# Nanobody design against a putative 3-methyladenine DNA glycosylase

The target is a putative 3-methyladenine DNA glycosylase from the TACK group of archaea, or possibly one domain of it. The site consists mostly of loops, with parts of a helix and strands, and mixes acidic side chains with nonpolar patches.

Target sequence: MERLLSKRFFERDPAVVAEELLGKVIIRNLEGSILKGMIVETEAYYGAEDPASRARRGKLPHNRLMWEDPGTVFVYVVHGNNLFNVVTMPRGIPSAVLIRAVRPLEGIDTMMRNRKVKDLRNLANGPGKLCEALGITRDLNGLKVYDPKSPLRIVDSGITGLEVARSHRIGVREDLETPLRFYVRGSEFVCRNTPSRHKSLL

Starting nanobody (VHH): EVQLVESGGGLVQAGGSLRLSCVASGINISKYIMAWYRQPPGNERDWVATILRSSTYYADSVKGRFTVSRDNAKNTLYLQMNSLEPEDTATYYCWDLANKIWGQGTLVTVSS

Numbering runs sequentially along each chain and follows no antibody scheme. All structures and outcomes here come from computation, and none is a laboratory measurement. Each mutant carries one change to the binder and is compared with the template, the best design up to that point.

## CDR1 and CDR2 beside target E177 and E49

Y32S, in CDR1, is predicted to impair binding. The binder's tyrosine lies against target E177, whereas serine only grazes target T178. The short side chain probably cannot replace the surface that the ring covers.

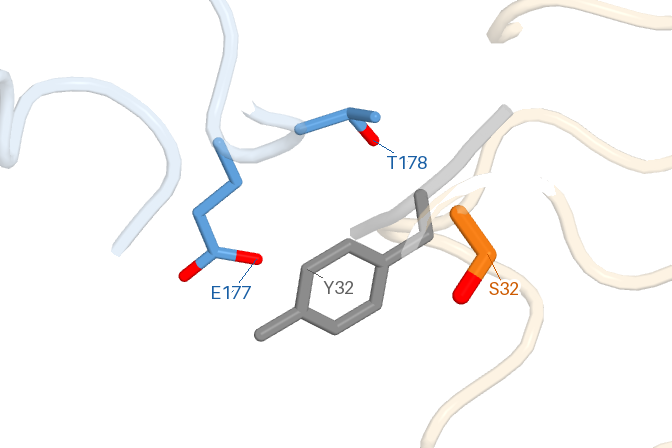
Y32S near target E177 and T178, with the old side chain in gray, the new one in orange and target residues in blue. The close-ups each come from a single predicted structure, whose polar contacts are dashed; the text goes by what most predictions agree on, which may be fewer bonds.

With L52P in CDR2, computed binding drops sharply. Leucine rests against target Y46 and E49, and with proline the model cannot place the binder reliably. Proline shortens the nonpolar reach and constrains the backbone, either of which could upset the loop.

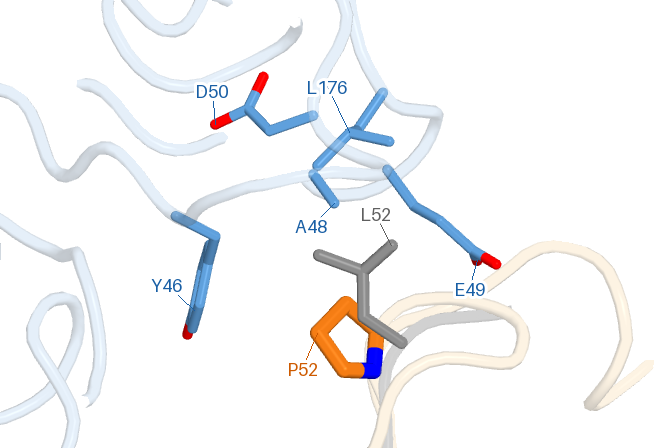
L52P with target Y46, E49 and L176.

Y32V is disfavored by the calculation. Like serine, valine gives up the contact with target E177 and merely brushes T178. Nonpolar character alone does not seem to make up for the ring's reach on this template.

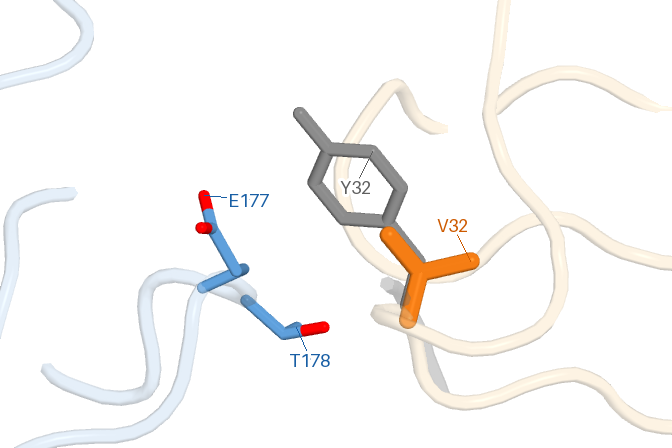
Y32V beside target E177 and T178.

R53K, in CDR2, is predicted to improve binding. Arginine lies along target E49 and hydrogen-bonds to its backbone. Lysine keeps the packing and the positive charge near this acidic residue but loses the hydrogen bond, so the contacts do not explain the gain. The template now includes R53K.

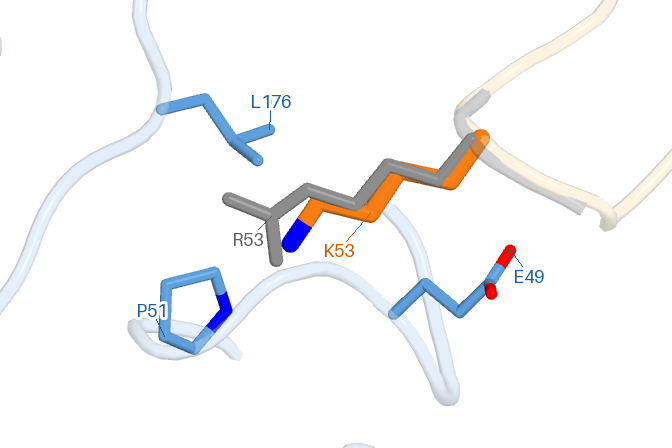
R53K with target E49, P51 and L176.

## CDR3 at target R166

With L97E, computed binding goes up. The binder's leucine touches target A15 and T178, and its backbone hydrogen-bonds to target R166. Glutamate preserves all of this and adds a salt bridge to R166, which probably outweighs its closeness to the like charge of target E19. L97E joins R53K in the template.

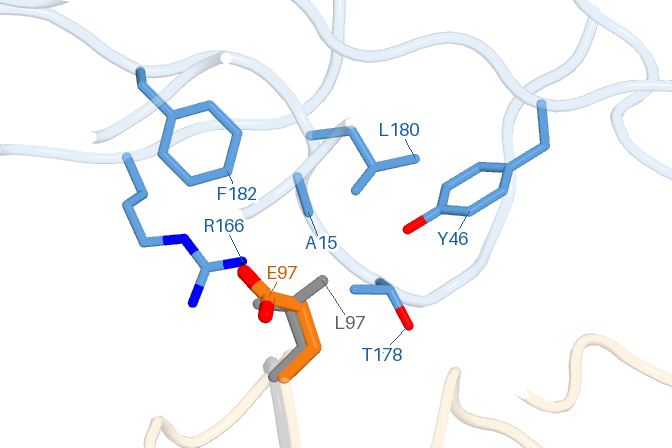
L97E among target A15, R166 and T178.

## The surface around target Y46

I33T, in CDR1, makes the design much less likely to bind, by the model. Isoleucine fits against target Y46, T178 and L180, while the smaller, polar threonine keeps only the backbone hydrogen bond to T178. Binder L52 also loses contact with target E49, although binder K53 gains a hydrogen bond to that residue's backbone. The likely cost is the lost nonpolar packing.

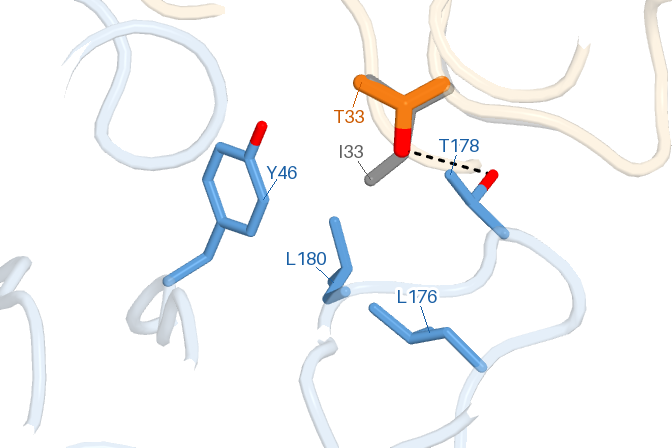
I33T facing target Y46, T178 and L180.

Y57Q, in CDR2, is strongly disfavored by the calculation. In the template, this tyrosine spans target Y46, M89 and I93, and the glutamine mutant yields no trustworthy complex. A flexible amide is probably a poor substitute for a broad ring on these largely nonpolar side chains.

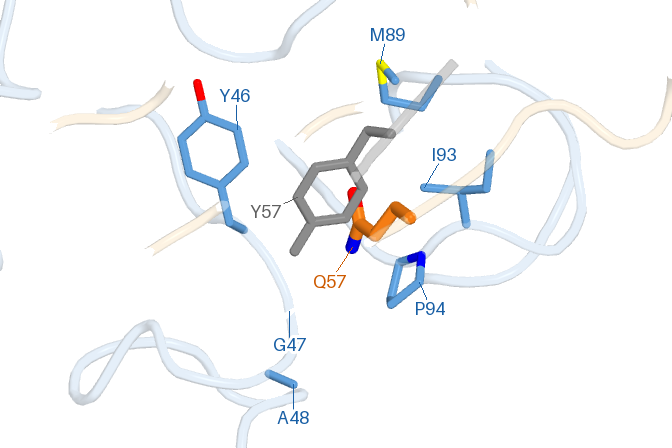
Y57Q with target Y46, M89 and I93.

For L52I, predicted binding is greatly reduced. Leucine in the current template touches target Y46, E49 and L176, but with isoleucine the binder's placement becomes uncertain. The isomers are similar in size and hydrophobicity, so shape is the likely issue: isoleucine branches next to the backbone and may not fit the same space.

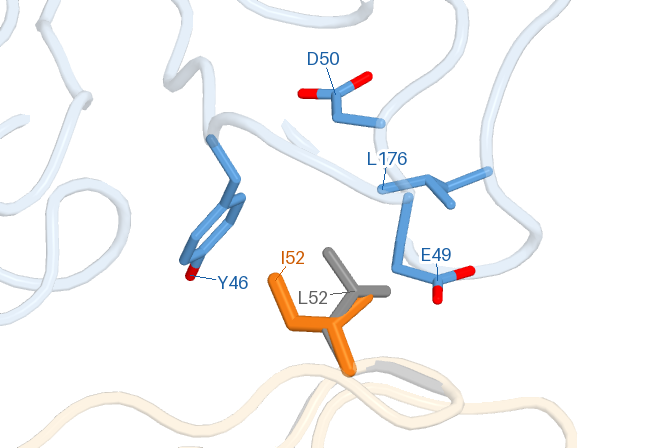
L52I among target Y46, E49 and L176.

## CDR1 and CDR2 across the target's loops

Y32S, now made on the template carrying R53K and L97E, leaves predicted binding about unchanged. As before, contact with target E177 gives way to a faint touch on T178. The contacts do not show why the outcome differs, but the ring's value appears to depend on the rest of the binder. The template keeps Y32.

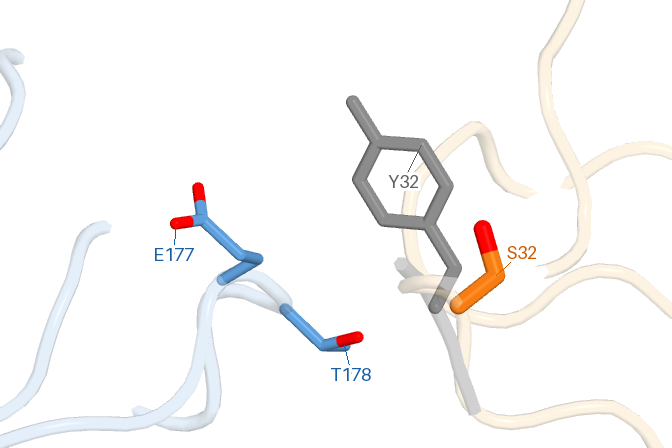
Y32S on the updated template, near target E177 and T178.

S55P, in CDR2, sends computed binding far down. Serine hydrogen-bonds to target E49 through its backbone and its hydroxyl, while proline, with no backbone NH or hydroxyl to offer, makes no lasting target contact. Binder K53 trades its packing against E49 for a backbone hydrogen bond, and framework W47 loses target R12 and D13. The disturbance thus seems to spread beyond the loop.

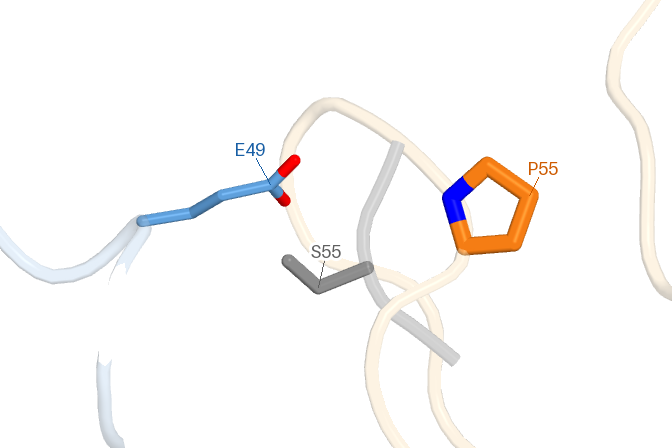
S55P next to target E49.

With Y57H, predicted binding is reduced. Histidine still meets target M89 and I93 but no longer reaches Y46, and binder L52 loses target L176. The smaller, more polar ring seems to do only part of tyrosine's job.

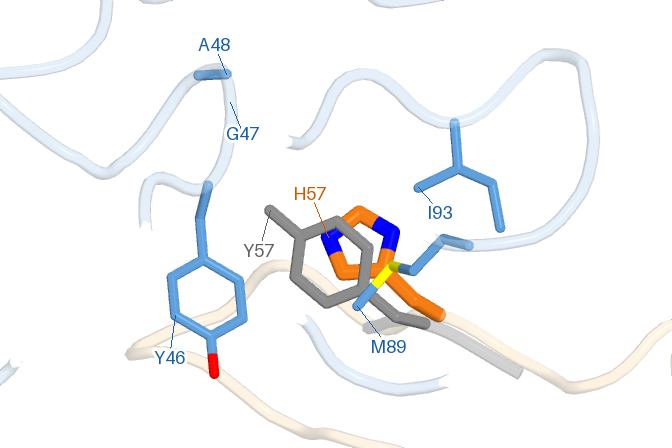
Y57H with target Y46, M89 and I93.

I33V makes little difference to computed binding. Valine loses target L180 but keeps Y46, T178 and the backbone hydrogen bond, and binder K53 gains a hydrogen bond to the backbone of target E49. Valine and threonine are close in shape, so their different outcomes suggest that nonpolar character matters more here than reaching L180. I33 stays in the template.

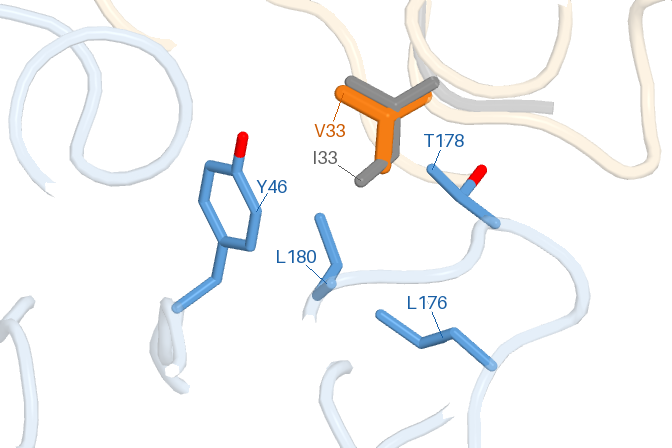
I33V facing target Y46, T178 and L180.

For S55Q, predicted binding is essentially unchanged. Glutamine gives up serine's side-chain hydrogen bond to target E49, keeps the backbone one, and lies against target A48 and E49. Binder Y57 gains hydrogen bonds to the backbone of target G47 and A48, binder K53 swaps packing for a backbone hydrogen bond to E49, and binder L52 loses target L176. Taken with the proline result, this suggests that the backbone at position 55 matters more than the hydroxyl. The change is not carried forward.

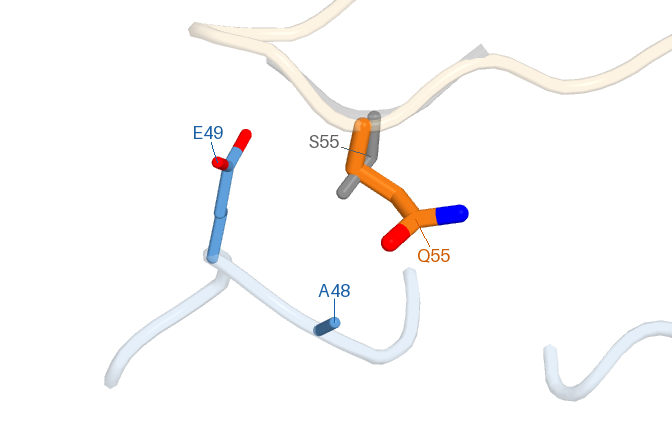
S55Q beside target A48 and E49.

K53S is predicted to impair binding. Lysine runs alongside target E49, which serine hardly reaches, and binder L52 again loses target L176. Both arginine and lysine offer length and positive charge beside E49, and losing either property could account for the decline.

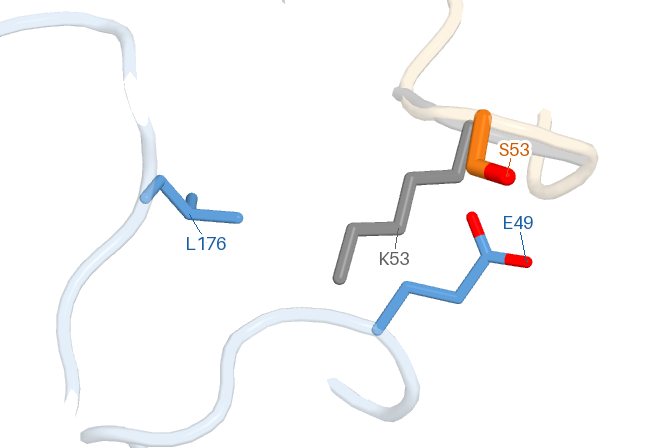
K53S with target E49 and L176.

## CDR3 and the contacts at target Y46 and E49

N99H, in CDR3, is favored by the calculation. Neither asparagine nor histidine makes a persistent contact with the target, so the contacts offer no explanation. An indirect effect on the loop is possible, since the binder's neighboring E97, A98 and K100 all meet target R166. N99H is added to the template.

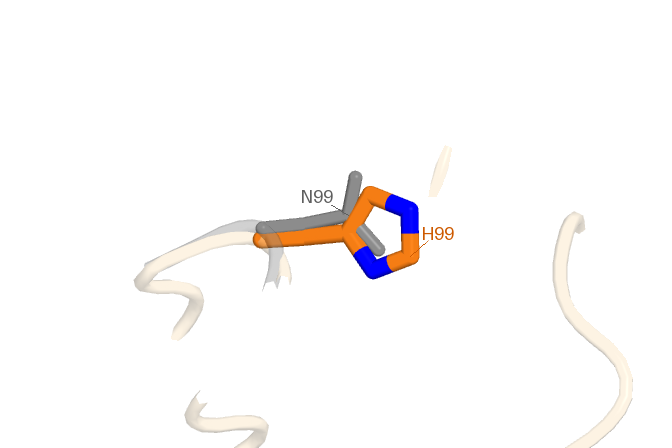
N99H, with no target residue close enough to be drawn.

With Y57L, computed binding goes down. Leucine holds on to target Y46 and M89 but misses I93. Binder K53 gains a backbone hydrogen bond to target E49 and binder S55 settles against it, while binder Y37, W47 and L52 lose target V16, P90 and E49, respectively. As with histidine, partial coverage of the patch seems to fall short of what tyrosine provides.

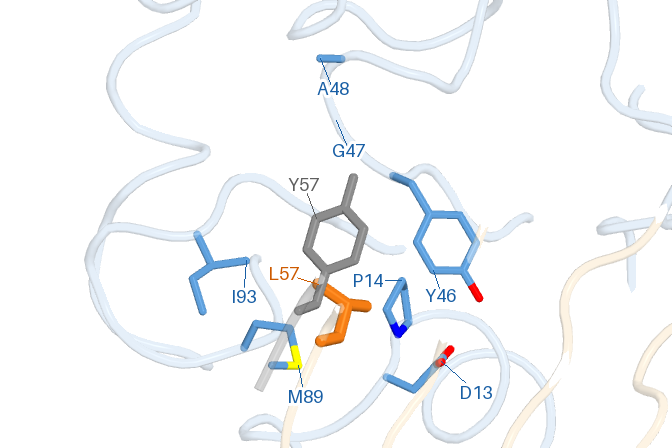
Y57L with target Y46, M89 and I93.

S54Y, in CDR2, is predicted to impair binding severely. Tyrosine keeps the backbone hydrogen bond to target E49 but replaces serine's side-chain hydrogen bond with packing. Binder K53 shifts from packing to a backbone hydrogen bond with E49, binder L52 loses target L176, and binder A98, over in CDR3, loses its backbone hydrogen bond to target R166. The bulky ring may be nudging the whole binder out of position.

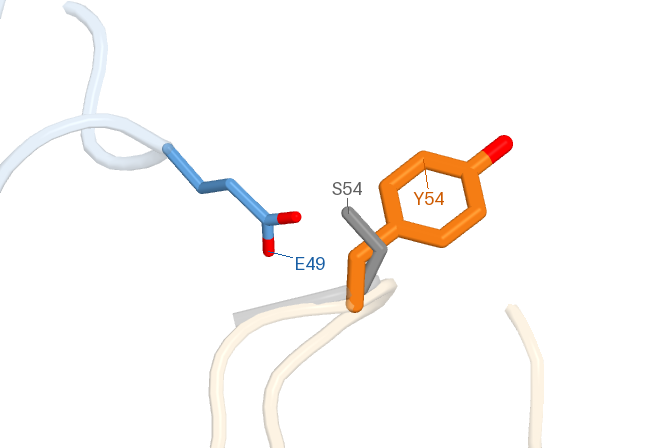
S54Y next to target E49.

The I33Y mutant is far less likely to bind, by the model. Isoleucine nestles against target Y46, T178 and L180, and with tyrosine no dependable binding arrangement emerges. A space that suits isoleucine or valine is probably too tight for the ring.

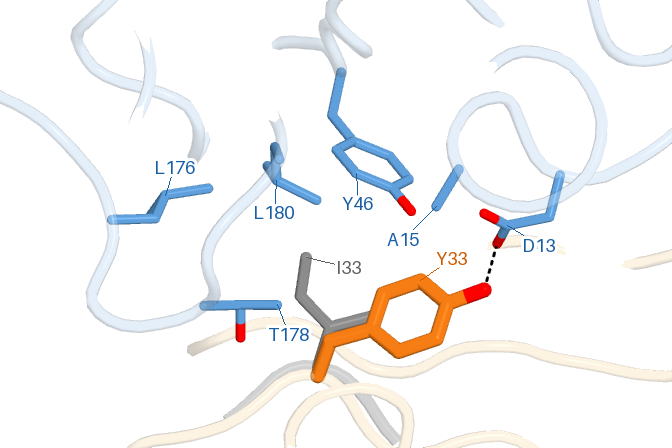
I33Y among target Y46, T178 and L180.

## The whole interface

The best design carries R53K, L97E and N99H. Its predicted binding is greatly improved over the start, and its interface is modelled with confidence.

Final nanobody: EVQLVESGGGLVQAGGSLRLSCVASGINISKYIMAWYRQPPGNERDWVATILKSSTYYADSVKGRFTVSRDNAKNTLYLQMNSLEPEDTATYYCWDEAHKIWGQGTLVTVSS

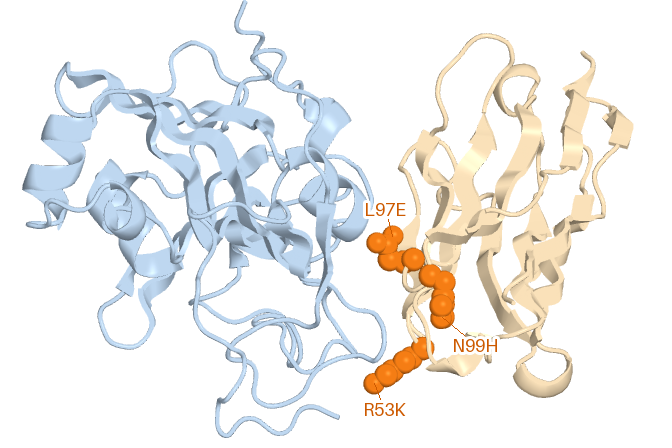
The final complex, with the target in pale blue, the binder in pale orange and side chains that differ from the start as orange spheres.

The predictions favor closely fitted side chains around target Y46. Binder position 33 calls for a modest aliphatic residue, isoleucine or valine, and position 52 for leucine. Position 57 does best with tyrosine, which covers target Y46, M89 and I93 together. Tyrosine is also the safer choice at 32, beside target E177, though its advantage depends on the template.

At target E49, the predictions favor lysine at binder position 53, a small hydrogen-bonding serine at 54, and a residue with a backbone NH at 55, where serine and glutamine do about equally well. In CDR3, they favor glutamate at 97 to pair with target R166 and, for unclear reasons, histidine at 99. Other modelled contacts remain untested by mutation, including binder W47 against target R12, D13, M89 and P90, the hydrogen bond from binder T50 to target D13, and the salt bridge from binder K100 to target E19.

The changes to avoid, by the same predictions, are proline at 52 or 55, branching next to the backbone at 52, a bulky ring at 33 or 54, a polar residue at 33, a short side chain at 53, and anything at 57 that covers less of the nonpolar patch.